User: The target is a type II toxin-antitoxin system HicA family toxin from Halobacteria.

Target sequence: MTYADFSGREIVKALRSKRYRPIGRTGSHVKLRYEHPETDEVRIVTVPLTDANHISQDTYRSIAAQCGADDFDAWCTWIADNC

Starting minibinder: MSKKKSDALEELVLDTEDLSQAQFRIVWDAIDESETADEIVSRMKARGNFSPAFLRAVRKTFDEAEAAEQ

Advisor: All structures and binding outcomes here come from computational prediction, not measurement.

User: Do phenylalanine in place of the binder's Ser6 and glutamine in place of its Leu14 strengthen binding?

Advisor: No, predicted binding weakens greatly. Ser6 hydrogen-bonds to target Arg16, and Leu14 rests against target Arg9 and Leu49. The variant cannot be placed reliably, and neither swap can be blamed alone.

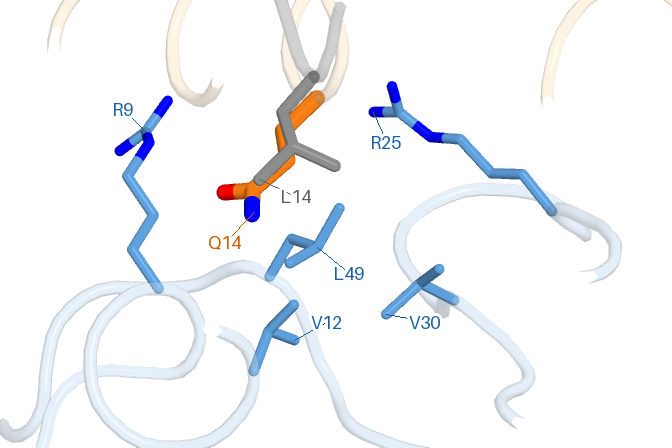
Glutamine in place of Leu14 near target Arg9 and Leu49, with the old side chain gray, the new one orange and target residues blue. Only one of the repeated predictions is pictured each time, with dashes for its possible hydrogen bonds; only those that persist from model to model count as bonds in the text.

User: Consider tryptophan in place of Glu11, leucine in place of Asp15 and aspartate in place of Trp28. Do they raise, lower or preserve binding?

Advisor: They lower predicted binding sharply, leaving no dependable arrangement. Glu11 and Asp15 form salt bridges with target Arg9, while Trp28 lies against target Arg16 and Pro22. Losing any of these could matter.

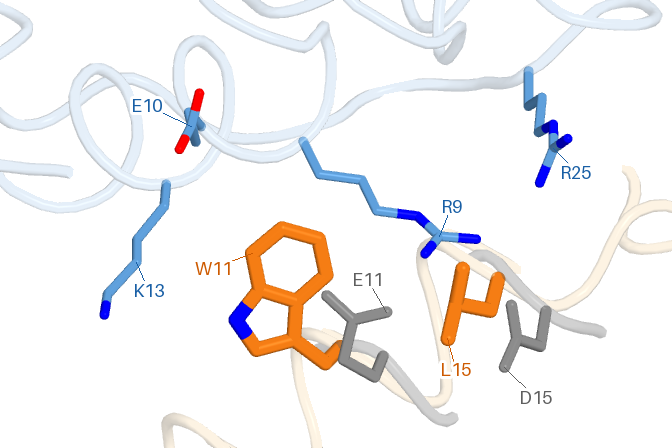
Tryptophan in place of Glu11 and leucine in place of Asp15, with target Arg9 and Lys13.

User: Suppose there were valine in place of Asp7, isoleucine in place of Val13 and histidine in place of binder Arg25. Would binding be poorer?

Advisor: Yes, far poorer in the prediction. Valine cannot keep Asp7's salt bridge to target Lys13. Originally, Val13's backbone bonds to target Arg25 and binder Arg25 touches target Ile23; the new contacts are uncertain.

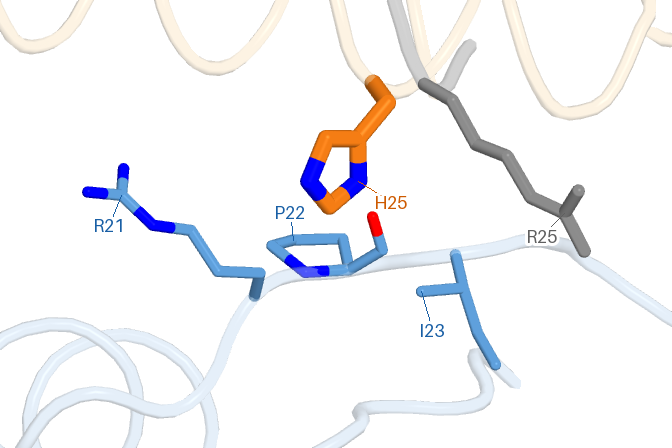
Histidine in place of binder Arg25, with target Arg21, Pro22 and Ile23.

User: Are serine in place of Glu11, arginine in place of Glu17 and lysine in place of Asp29 harmful or helpful?

Advisor: Very harmful to the modelled complex, whose geometry becomes uncertain. Glu11 and Asp29 pair with target Arg9 and Arg21 respectively, and Glu17 grazes target Arg25. A more positive binder probably suits these arginines poorly.

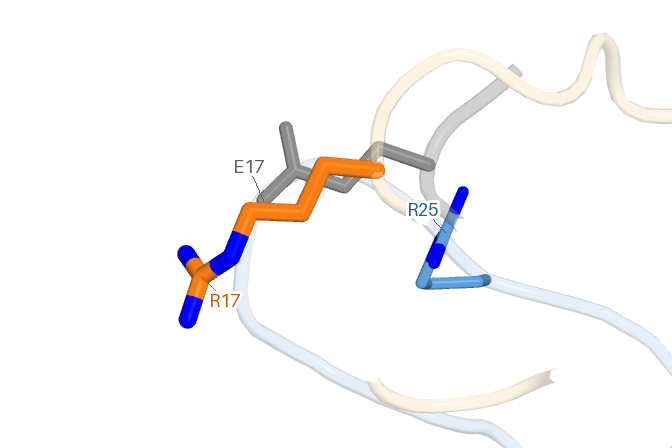
Arginine in place of Glu17, with target Arg25.

User: Do aspartate in place of Glu11 and glutamate in place of Asp29 bring stronger binding?

Advisor: Yes, stronger binding is predicted, and this variant becomes the incumbent. In the first helix, the shorter Asp11 bridges to target Lys13 as well as Arg9. In the second, Glu29 only brushes target Arg21, losing the salt bridge. Asp11 looks the likelier contributor, but the swaps are not separated.

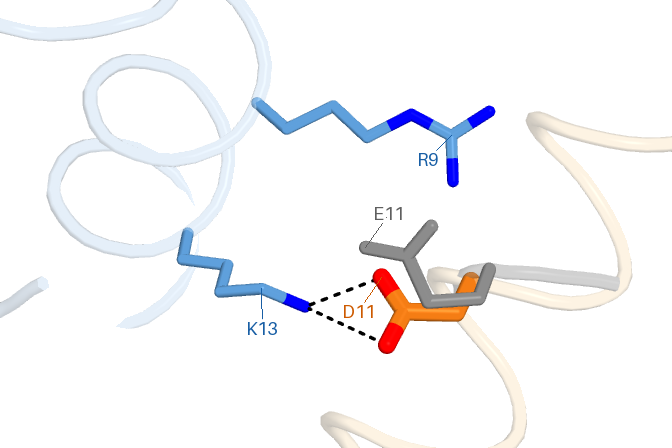
Aspartate in place of Glu11, with target Arg9 and Lys13.

User: Consider glutamate in place of Asp11 and tyrosine in place of Phe24. Does binding rise, fall or hold?

Advisor: Predicted binding falls. Glu11 gives up the bridge to target Lys13. Phe24, in the second helix, covers target Pro22, Ile23, Gly24, Arg25 and Val30, of which tyrosine misses Ile23 and Val30. Either loss could be responsible.

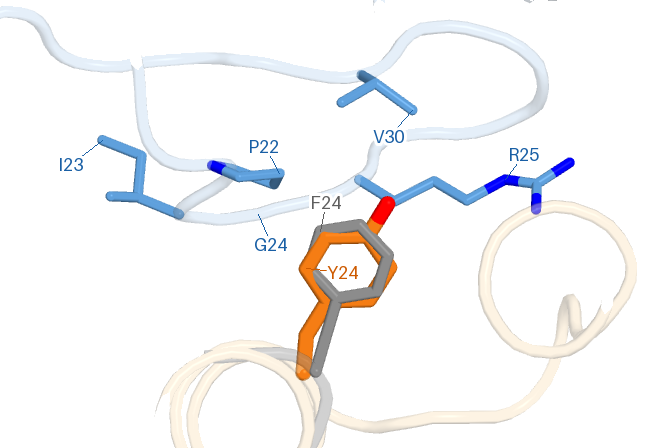
Tyrosine in place of Phe24, with target Pro22, Ile23 and Val30.

User: Suppose aspartate stood in place of Leu14. Would this be a poorer binder?

Advisor: Yes, it is predicted to be much poorer. Aspartate gains a salt bridge to target Arg9 and still meets target Leu49, but loses leucine's packing and backbone bond with that arginine. This first-helix site apparently needs nonpolar bulk more than another charge pair.

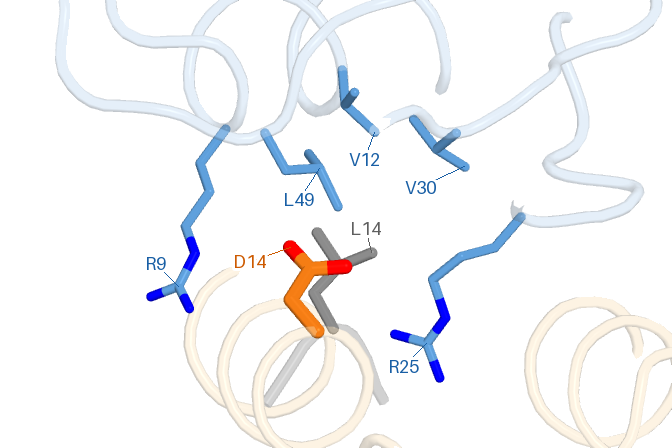
Aspartate in place of Leu14, with target Arg9 and Leu49.

User: Is aspartate in place of Ser6 harmful or helpful?

Advisor: Very helpful to predicted binding, so it joins the incumbent. Serine's hydrogen bond to target Arg16 becomes a salt bridge, and neighboring binder Asp7 gains one to target Lys13. Matching the target's positive charge plausibly explains the gain.

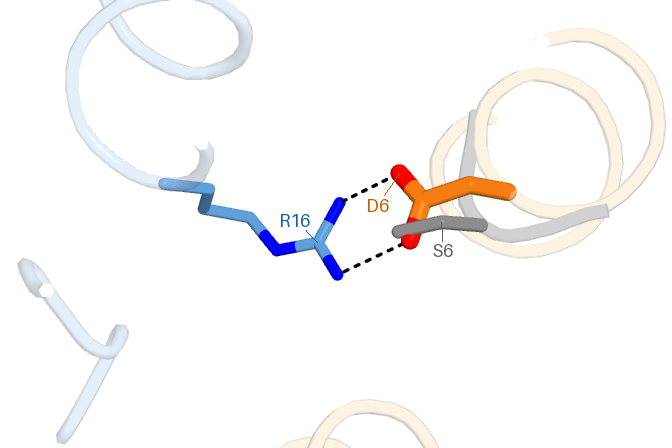
Aspartate in place of Ser6, with target Arg16.

User: Does threonine in place of Val13 give stronger binding than the incumbent's?

Advisor: No, predicted binding weakens greatly, with no trustworthy placement. Val13 only skims target Arg25, so its contacts do not explain the result.

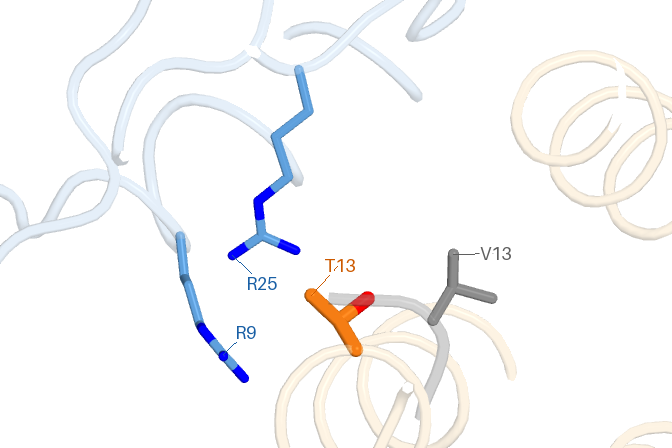
Threonine in place of Val13, overlaid on the incumbent's pose, with target Arg9 and Arg25.

User: Consider leucine in place of Lys3, valine in place of Leu14 and serine in place of Glu33. Do they raise, lower or preserve binding?

Advisor: They lower computed binding steeply, and the new contacts are unresolved. Lys3 hardly reaches the target, so likelier causes are disturbing Leu14's fit against target Arg9 and Leu49, or removing Glu33's bridge to target Arg21.

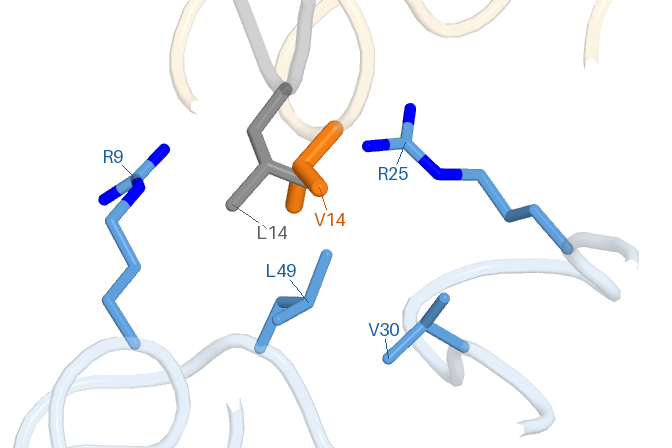
Valine in place of Leu14, with target Arg9 and Leu49.

User: Suppose there were threonine in place of Glu10, glutamate in place of Thr16 and phenylalanine in place of Trp28. Would binding be poorer?

Advisor: No, it is predicted to improve, and all three enter the incumbent. Thr10 trades salt bridges with target Lys13 and Arg16 for a hydrogen bond to the latter. In the loop, Glu16 makes a backbone bond to target Arg25, which threonine only grazes. Phe28 keeps tryptophan's contacts with target Arg16 and Pro22. Elsewhere, binder Lys3 and Asp11 gain hydrogen bonds to target Asn82 and Arg9 respectively, while binder Asp7 loses its salt bridge. No single swap can take the credit.

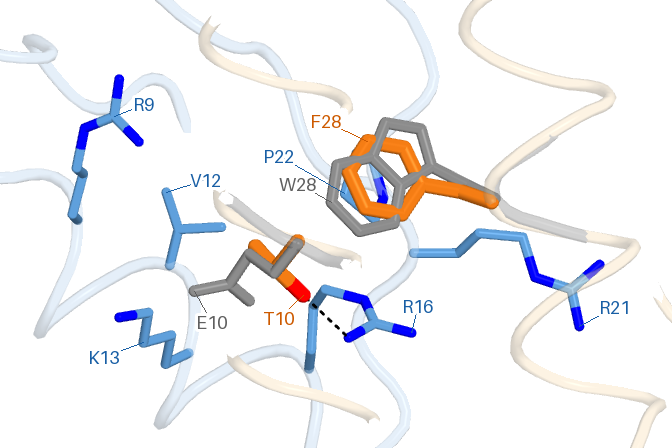
Threonine in place of Glu10 and phenylalanine in place of Trp28, with target Lys13, Arg16 and Pro22.

User: Are arginine in place of Gln21, isoleucine in place of Phe24 and leucine in place of Phe28 harmful or helpful?

Advisor: Severely harmful in the prediction, which finds no convincing fit. Gln21 hydrogen-bonds to the backbone of target Arg25, and both rings lie against the patch around target Pro22. Branched side chains may cover it less well, or the added positive charge may be repelled.

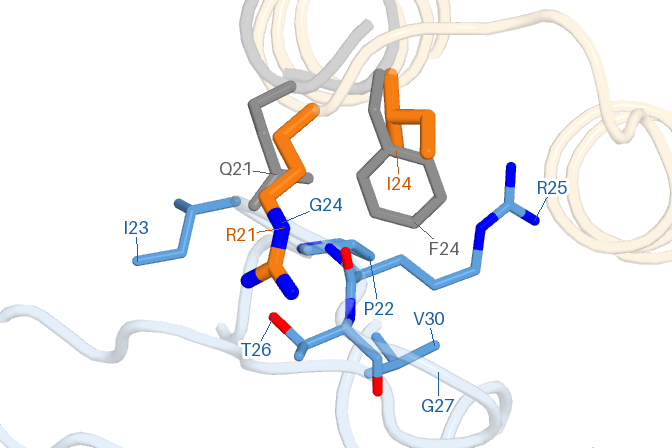
Isoleucine in place of Phe24 and arginine in place of Gln21, overlaid on the incumbent's pose, with target Pro22, Arg25 and Val30.

User: Do methionines in place of Thr10 and Leu14, with isoleucine in place of Phe24, strengthen binding?

Advisor: No, modelled binding is far weaker, and the binder sits differently. Met10 leaves target Arg16 for target Arg25 and Val30, Met14 reaches target Arg16 and Pro22, and Ile24 moves to target Ser28 and Leu49. The original side chains may help set the orientation.

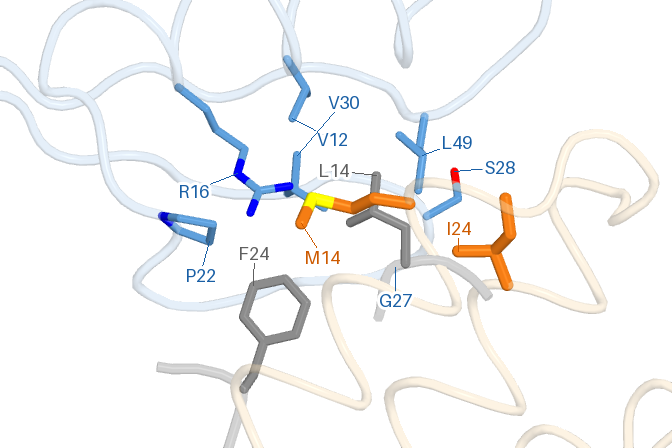
Methionine in place of Leu14 and isoleucine in place of Phe24, with target Pro22, Ser28 and Leu49.

User: Consider glutamate in place of Asp6 and tyrosines in place of Glu17 and Phe24. Does binding rise, fall or hold?

Advisor: Predicted binding falls a long way. Glu6 keeps the bridge to target Arg16, and Tyr17 makes fuller contact with target Arg25. However, Tyr24 again misses target Val30, and binder Gln21 loses its hydrogen bond. Tyr24's hydroxyl may fit poorly, though its effect is not isolated.

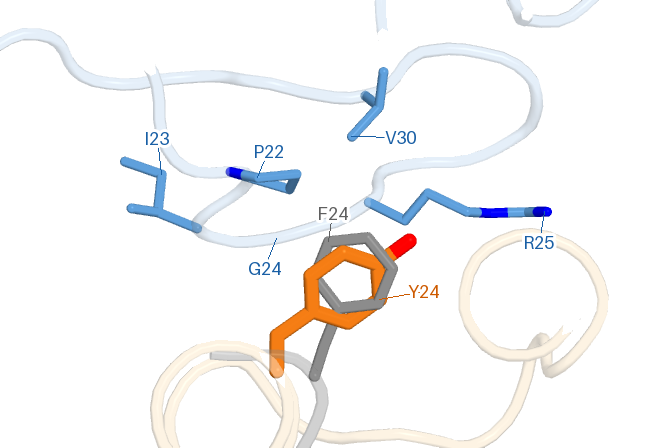
Tyrosine in place of Phe24, with target Gly24, Arg25 and Val30.

User: Suppose there were valine in place of Leu14 and tryptophan in place of Leu19. Would binding suffer?

Advisor: Yes, heavily, according to the prediction. Val14 retains target Leu49 but exchanges target Arg9 for Pro22, and binder Thr10, Asp11 and Gln21 lose hydrogen bonds. Neither residue at loop position 19 steadily touches the target, which points toward valine without clearing tryptophan.

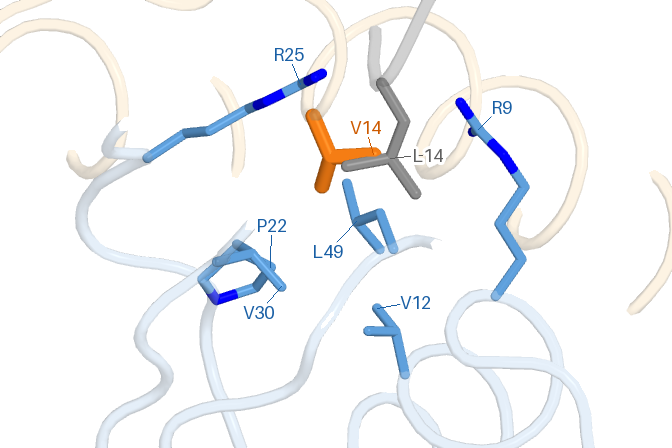
Valine in place of Leu14, with target Arg9, Pro22 and Leu49.

User: Are threonine in place of Lys3 and tyrosine in place of Asp32 harmful or helpful?

Advisor: Very harmful to predicted binding. Thr3 loses the bond to the backbone of target Asn82. Asp32 bridges target Arg16 and Arg21, whereas tyrosine merely leans on the latter, and binder Asp11 loses its bridge to target Lys13. Reduced charge pairing is a plausible cause.

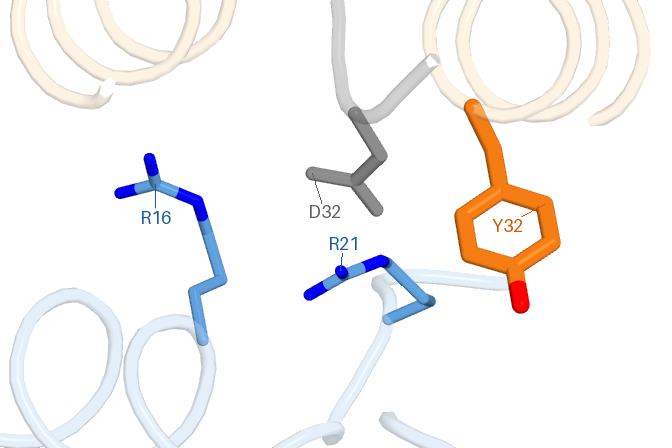
Tyrosine in place of Asp32, with target Arg16 and Arg21.

User: Do glutamine in place of Leu14 and isoleucine in place of binder Arg25 bring stronger binding?

Advisor: No, much weaker binding is expected. Isoleucine preserves the contact with target Ile23, but Gln14 no longer rests against target Arg9, and binder Phe24 slips off target Ile23. This fits a preference for leucine at position 14, although both swaps may contribute.

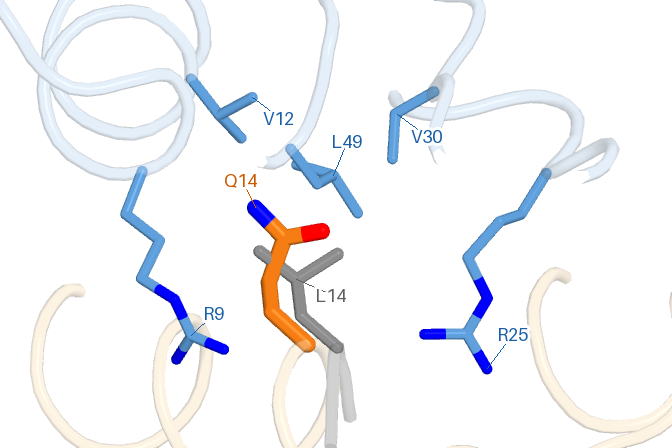
Glutamine in place of Leu14, with target Arg9, Arg25 and Leu49.

User: Consider tryptophan in place of Glu16. Does it raise, lower or preserve binding?

Advisor: It roughly preserves predicted binding, and the incumbent stays. Both residues bond to target Arg25 through their backbone, which probably explains why the side chain matters little.

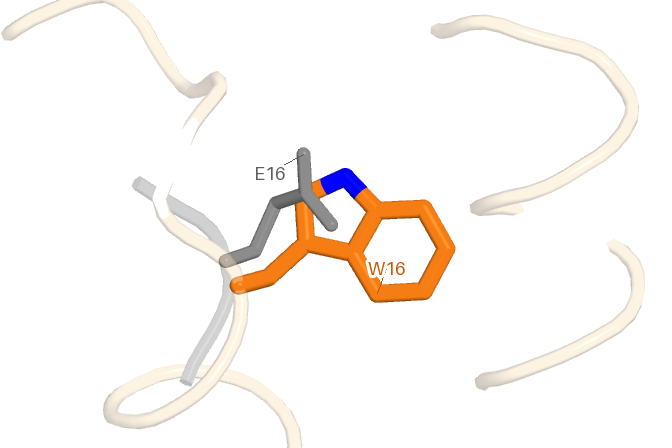
Tryptophan in place of Glu16, with no target residue near enough to draw.

User: Suppose glutamine stood in place of Phe24. Would this be a poorer binder?

Advisor: Yes, far poorer as modelled. Glutamine only brushes target Pro22, Gly24, Arg25 and Val30 and misses target Ile23, all of which the ring covers. Binder Leu14 also loses its packing against target Arg9. This lone swap suggests the patch needs a broad nonpolar surface.

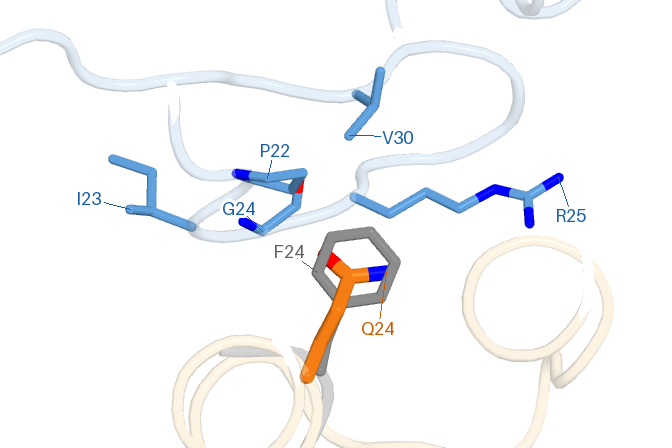
Glutamine in place of Phe24, with target Pro22, Ile23 and Val30.

User: Which design comes out best overall?

Advisor: The incumbent carrying Asp6, Thr10, Asp11, Glu16, Phe28 and Glu29. It is predicted to bind far better than the start, and its interface is modelled with confidence.

Final sequence: MSKKKDDALTDLVLDEEDLSQAQFRIVFEAIDESETADEIVSRMKARGNFSPAFLRAVRKTFDEAEAAEQ

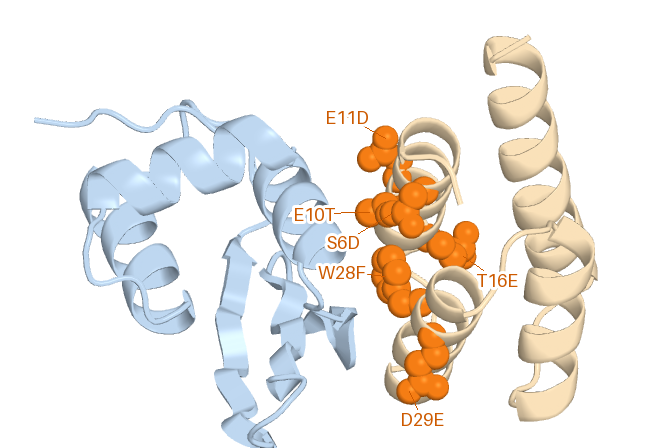
The whole final complex, with the target pale blue, the binder pale orange and side chains that differ from the start as orange spheres.

User: What does this target want from a binder?

Advisor: The predictions favor a nonpolar center bordered by acids. At the center, binder Leu14 meets target Arg9 and Leu49, Phe24 covers target Pro22 through Arg25 plus Val30, and an aromatic ring at binder position 28 lies against target Arg16 and Pro22.

Around them, binder Asp6 pairs with target Arg16, Asp11 with target Arg9 and Lys13, Asp15 with target Arg9, Glu29 with target Arg21, and Asp32 with target Arg16 and Arg21. Binder Lys3, Thr10 and Gln21 add hydrogen bonds, while position 16 works through its backbone and tolerates a bulky replacement.

The predictions argue against replacing Leu14 or Phe24, especially with polar side chains, and against threonine at position 13. They also disfavor removing the acids at binder positions 11, 15, 29 and 32 or adding positive charge near the target's arginines, though that evidence comes only from combined swaps.